# Editing a minibinder against a bacterial cyclophilin-like protein

The starting binder covered the hydrophobic helix at the N-terminus of its target, a bacterial cyclophilin-like domain-containing protein, and reached a tryptophan on a strand. All structures and outcomes described here were predicted by computation, and none was checked by experiment.

Target sequence: MRKLAILMASILLVLSGCTAQKSISTEPQTTSSQTESVIPVEPSDEKTQKAEDTMRLLIGETEVPVTWENNVSVEALKELSPVTIQMSMYGGFEQVGPIGQSIVRNDVQTETSYGDIVLYSGNQIVIFYGSNSWAYTRLGHVDLSQQEMREMLGSGDVAITLE

Starting binder, 80 residues: SIFRKYEKGLSESNARMLRSFQRLIEDFFRNGGEGAEEQLEIFASNFEKHKREASPEDLEQMKRIIRMILADLYEEYIAQ

Predicted starting complex, target first:
């Protein structure tokens, strides 16, 4: 509740900030929160996996069957692997976690269902064990039952690994 | 949802701006406020671009819509 009020006040300041204060240096309160290195880190010679071209998903330590989409967002995600992402339960229907950087997206209004894997806001991966409707970029689908998805994702925050 | 009331009849520019605002709000609720500062910075950057590129009419319409959505959020989540 208090965080929401702070956010709402900040939004109002954005709407009217163009006239009042020029660059403030009064409170350099982490404008650059954490220069969060969106890092084009190893463009080295990582020629993508030329053999299988299939990215694996582990939820905790358990590999799950996934059908990946054929799009540039999935390609960008593969370039980040291997990566481990700390997820959090949200709303009783999904786990969501930061990828650690922004990747290419093509958001489309999407009605999701259990098993769906989507990119949210260019910088977060979401895995559903329920549903909602919002603008997402589809990444793939975990080919398990709804009950299996609820059992894996509905009992506490998990870590996932893409490799 | 709150956003659905305002989605019709918008210019393309305002529709993109509303989507940027919706993501900020949806992300806040999805993540319990985690990462809200980064998303706020993205929204602020998009709004500054909108101020430069949108017509005066579109800009004022978008400000009005955002304020109405904030009022709806206040009534739903704070005034309770």
């Amino acid at each position: 509740m208090r965080k929401l009020a702070i956010l709402m006040a900040s939004i109002l300041l954005v709407l009217s900030g163009c006239t009042a204060q020029k660059s403030i240096s009064t409170e350099p309160q982490t404008t650059s929160s954490q220069t969060e290195s969106v890092i084009p880190v190893e463009p080295s010679d990582e020629k993508t996996q030329k053999a299988e071209d299939t990215m694996r998903l582990l939820i905790g330590e358990t590999e799950v069957p996934v059908t990946w989409e054929n799009n540039v967002s999935v390609e960008a995600l593969k370039e980040l692997s291997p990566v481990t992402i700390q997820m959090s339960m949200y709303g009783g229907f999904e786990q969501v976690g930061p990828i650690g950087q922004s990747i290419v997206r093509n958001d489309v209004q999407t009605e999701t269902s259990y098993g769906d894997i989507v990119l949210y806001s260019g910088n977060q991966i979401v895995i559903f064990y329920g549903s909602n409707s919002w603008a997402y970029t589809r990444l793939g689908h975990v080919d398990l039952s709804q009950q299996e998805m609820r059992e894996m994702l509905g009992s506490g925050d998990v870590a996932i690994t893409l490799e | 949802s709150i956003f659905r009331k305002y989605e019709k009849g918008l210019s393309e520019s305002n529709a993109r701006m509303l989507r940027s605002f919706q993501r900020l709000i949806e992300d806040f609720f999805r993540n319990g406020g985690e990462g809200a500062e980064e998303q706020l910075e993205i929204f602020a950057s998009n709004f500054e671009k909108h101020k430069r590129e949108a017509s005066p009419e579109d800009l004022e319409q978008m400000k009005r819509i955002i304020r109405m959505i904030l009022a709806d959020l206040y009534e739903e989540y704070i005034a309770q």

Binder helices 2, 3 and 4 gathered around the target helix, from K3 to L15. Each mutant was made from, and compared with, the working design, meaning the best so far. All edits were to the binder.

## F29->Y/E37->K

F29, in binder helix 2, rested on target L4, while E37 in helix 3 had no lasting contact. The mutant scored level with the starting design and was not kept. Y29 only grazed L4, and K37 found no partner. In a shifted pose, binder I78 lost its contacts while I42 and N46 reached target W134 and S133, so losses and gains may have cancelled.

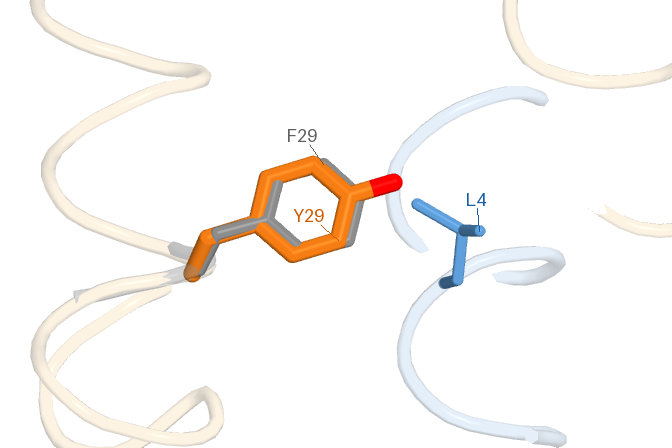
F29->Y near target L4, with the old binder superposed on the new pose; old side chains are gray, new ones orange and target residues blue. In every panel, a dashed line is a polar contact in that particular model; the text counts only contacts that most of the models share.

## L40->F/Y77->R

L40 in helix 3 lay against target S10, and Y77 in helix 4 against L4. The calculation was essentially indifferent to the pair, and the working design stood. F40 spread across L7, S10, I11 and V14, and R77 still met L4. The pose moved, however, and binder A44 and I78 lost their packing, perhaps offsetting the larger ring's reach.

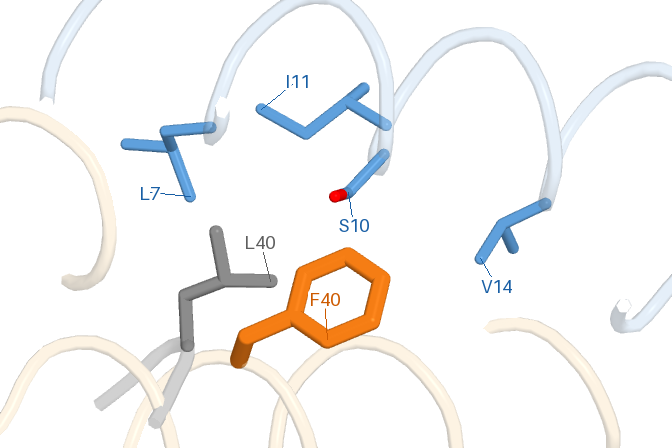
L40->F with target L7, S10, I11 and V14.

## F28->L/E41->D

F28 in helix 2 covered target K3, L4 and L7; E41 in helix 3 made no consistent contact. This mutant was disfavored by the calculation and could not be placed reliably on the target. Losing the broad aromatic face seems the likelier cause, although the edits were not separated.

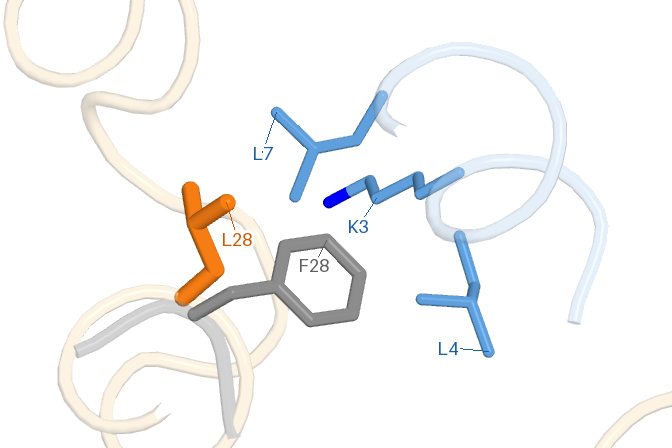
F28->L superposed on the earlier pose, with target K3, L4 and L7.

## R67->M/I78->Q

In helix 4, R67 brushed target L12 and L15, and I78 packed against L4 and A5. The mutant scored below the working design, with no dependable pose. A polar glutamine may suit that nonpolar patch poorly, but the loss of arginine could also have mattered.

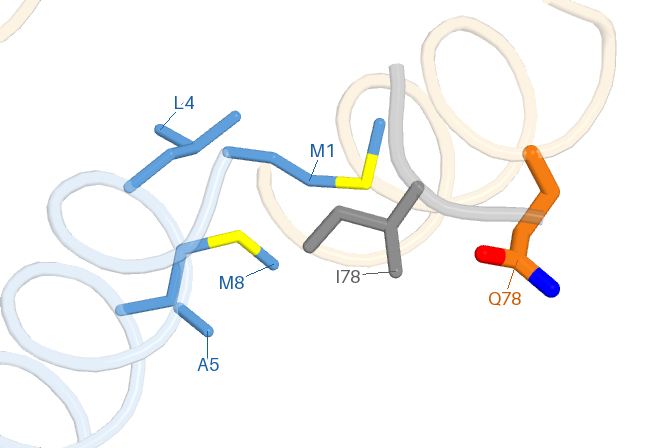
I78->Q superposed on the earlier pose, with target M1, L4, A5 and M8.

## A44->F/L73->E

A44 in helix 3 touched target V14, and L73 in helix 4 touched M8. The calculation strongly disfavored the combination, and its placement was uncertain. Phenylalanine might have crowded a space sized for a methyl group, while glutamate would have put a charge beside a hydrophobic side chain.

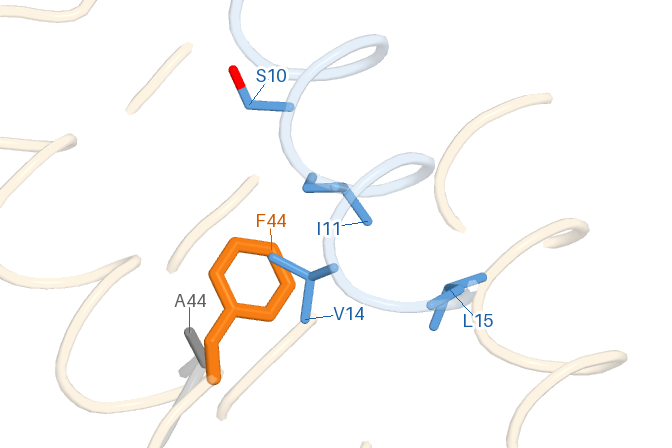
A44->F superposed on the earlier pose, with target S10, I11, V14 and L15.

## I66->V/L70->Y

Within helix 4, I66 contacted target L15, and L70 sat against M8, I11 and L12. This pair scored below the working design and yielded no trustworthy complex. Shortening one side chain while enlarging its neighbor plausibly spoiled the fit around the target helix.

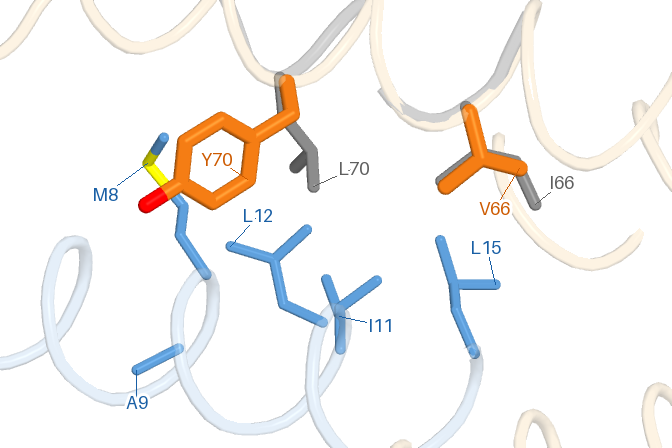
I66->V/L70->Y superposed on the earlier pose, with target M8, I11, L12 and L15.

## Q22->L/F43->Q

Q22 in helix 2 leaned on target W134, and F43 in helix 3 on I11 and V14. The mutant fell far below the working design. Its pose was unresolved, but exchanging a hydrophobic ring for an amide probably removed important packing. The share due to Q22->L remained unknown.

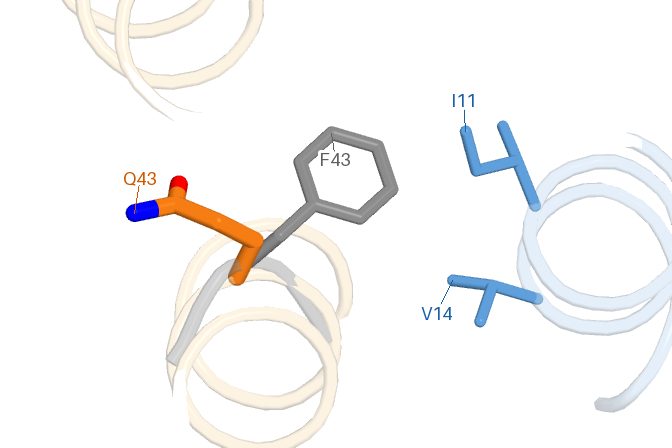
F43->Q superposed on the earlier pose, with target I11 and V14.

## E38->K/Q39->S

Neither E38 nor Q39, neighbors in helix 3, had a stable contact with the target. The mutant was strongly favored by the calculation and became the working design. The pose shifted: S39 and binder L24 now met target W134, and binder R16 reached S131 and N132. K38 had no settled partner, so any effect of the charge reversal appeared indirect.

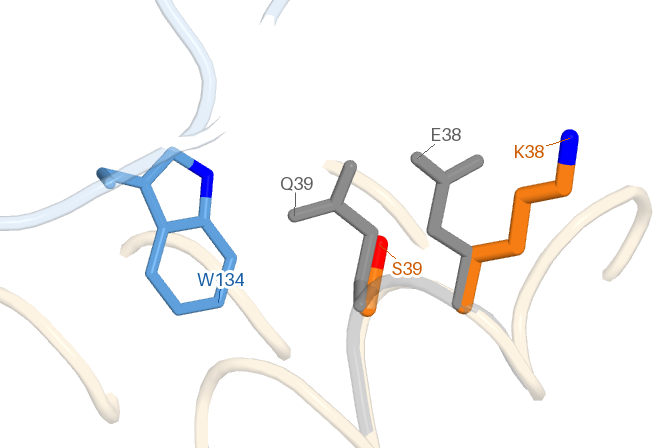
E38->K/Q39->S near target W134, with the old binder superposed on the new pose.

## S39->Q

This edit restored glutamine where S39 had been touching target W134. It scored above the working design and replaced it. Q39 also contacted W134, its longer side chain perhaps covering the indole ring more fully. Only E38->K now distinguished the binder from the start, which assigned the earlier gain to that edit.

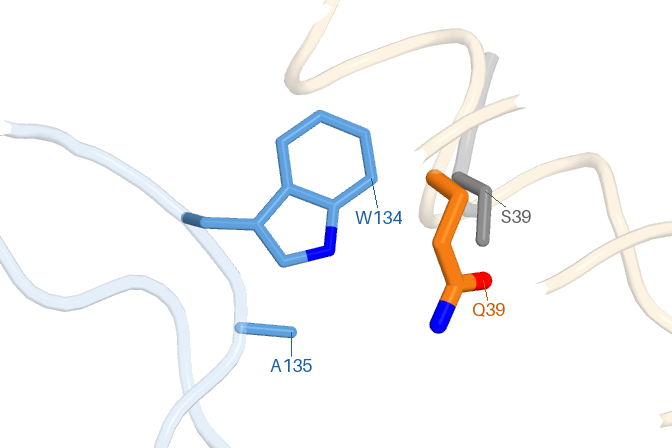
S39->Q with target W134 and A135.

## R16->Q/I78->F

R16 in helix 2 lay against target F93 and N132, while I78 contacted L4 and A5. The mutant was neither favored nor disfavored and was set aside. Q16 retained F93 and hydrogen-bonded to the backbone of S131, and F78 extended to M1, but binder I42 lost target A135. Both positions seemed to tolerate some variation.

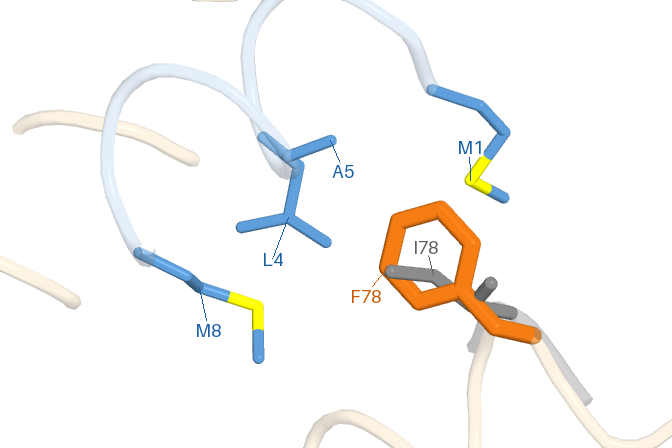
I78->F with target M1, L4, A5 and M8.

## F28->S/L70->F

F28 spanned target K3, L4 and L7, and L70 spanned M8, I11 and L12. The calculation disfavored these edits. S28 scarcely reached L7, whereas F70 kept the leucine's partners, and the salt bridge from binder K49 to target E111 disappeared. Both mutants that shrank F28 had now scored lower, as had both with a ring at position 70, so either change could have contributed.

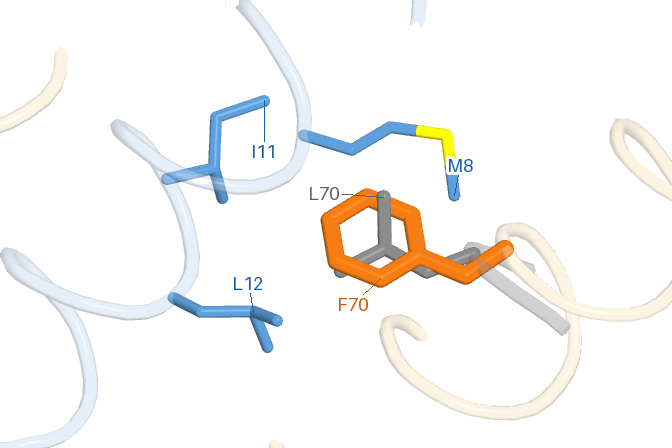
L70->F with target M8, I11 and L12.

## K38->L/F43->W

In the working design, K38 hydrogen-bonded to the backbone of target D107, and F43 touched I11, V14 and W134. The mutant scored far below it. L38, whose side chain cannot form a hydrogen bond, only skimmed D107 and A135. W43 kept the same partners, but binder E7 and A15 lost target Y90. Removing the beneficial lysine was a likely cause, though the bulkier ring may also have disturbed the fit.

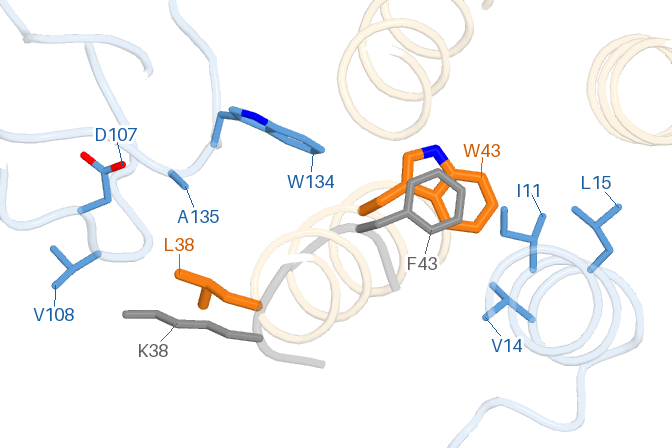
K38->L/F43->W with target I11, V14, D107, W134 and A135.

## R19->M

R19 in helix 2 packed against target Y90, hydrogen-bonded to it through its own backbone, and formed a salt bridge with E94. The single edit was disfavored. M19 contacted Y90, G91 and N132, but the salt bridge and backbone hydrogen bond were gone. New packing on target F93 by binder E12 and A15 apparently could not replace these polar interactions.

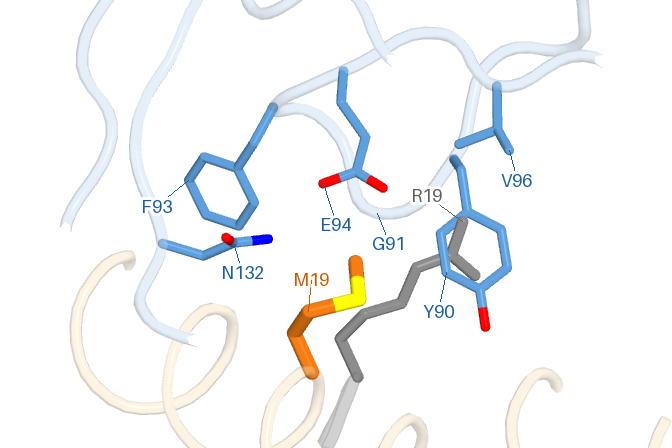
R19->M with target Y90, G91, F93, E94 and N132.

## F21->H/L73->M

F21 in helix 2 rested on target I11, while L73 no longer held a consistent contact. The calculation favored this mutant, and both edits were carried forward. H21 made only glancing contact with I11, M73 packed against M8, and binder I78 lost L4. Flexible methionine may have reached M8 more easily than leucine, but neither edit was tried alone.

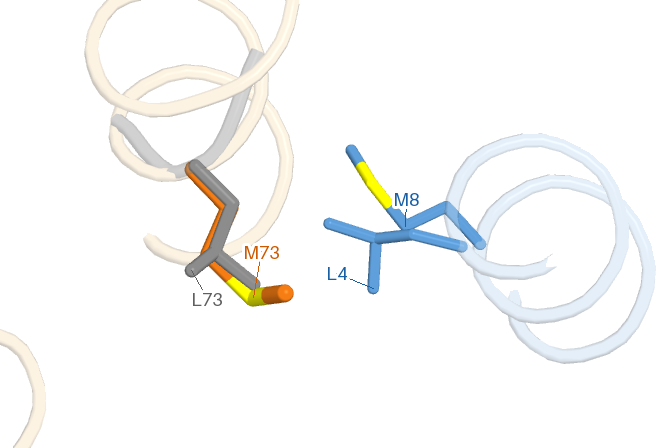
L73->M with target L4 and M8.

## R19->W/R23->M

Both helix 2 arginines formed salt bridges with target E94. R19 also engaged Y90, while R23 lay against Y120 and W134 and hydrogen-bonded to Y136. The mutant was heavily disfavored. W19 contacted Y90, G91 and F93, and M23 retained Y120 and W134, but both salt bridges and the bond to Y136 vanished. As with R19->M, packing seemed a poor substitute for charge pairing.

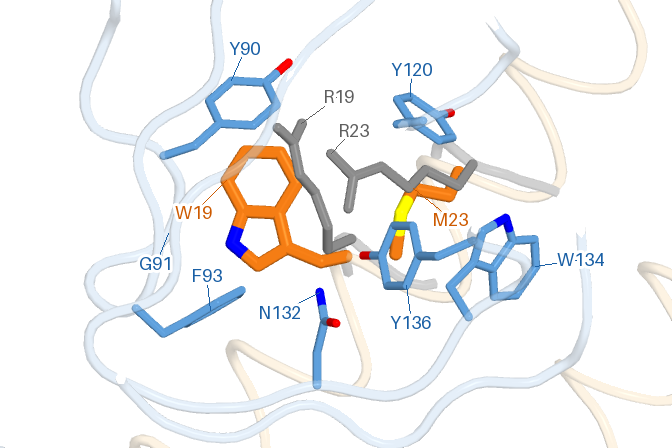
R19->W/R23->M with target Y90, G91, F93, Y120, W134 and Y136.

## A36->S/Q39->S

In helix 3, A36 lightly touched target L7, and Q39 packed against W134. This mutant scored far below the working design and was dropped. S36 had no regular contact, S39 still met W134, and binder D27 lost its packing on target Y120. The direction agreed with the earlier preference for Q39, but these small contact changes did not explain the size of the drop.

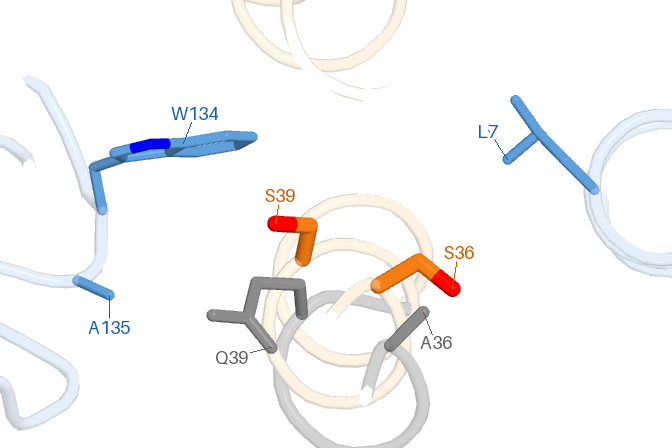
A36->S/Q39->S with target L7, W134 and A135.

## What the target wants from a binder

The best design overall carried F21->H/E38->K/L73->M. It scored far above the start, and its interface was predicted with confidence.

Its sequence: SIFRKYEKGLSESNARMLRSHQRLIEDFFRNGGEGAEKQLEIFASNFEKHKREASPEDLEQMKRIIRMILADMYEEYIAQ

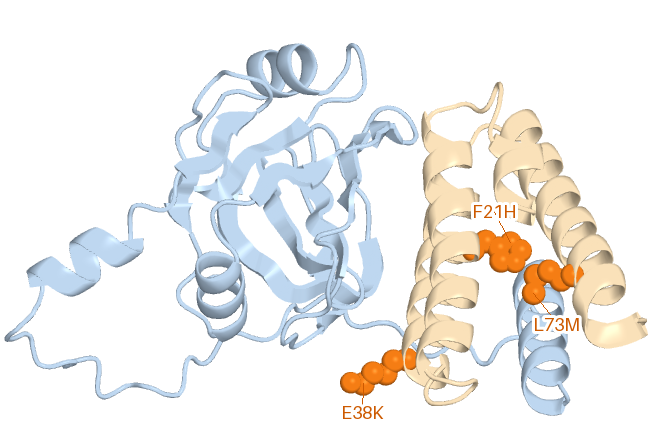
The complete complex, with the target pale blue, the binder pale orange and side chains that differ from the start shown as orange spheres.

Along the target helix, the predictions favored hydrophobic side chains of matched size: binder F28 over K3, L4 and L7, F43 and A44 at V14, I66 at L15, L70 against M8, I11 and L12, and M73 at M8. This evidence came from paired edits, so individual contributions remained uncertain.

On the target's strands and loops, they favored long polar side chains. Binder R19 and R23 paired with target E94 while packing against aromatic rings, and Q39 suited W134 better than serine. Lysine in place of glutamate at binder position 38 gave the largest gain traceable to one edit, although it held no steady contact in the final model.

The predictions argued against removing those positive charges, shrinking F28, adding bulk at binder positions 43, 44 or 70, and putting polar groups at 43, 73 or 78, where the binder faced the target's hydrophobic helix.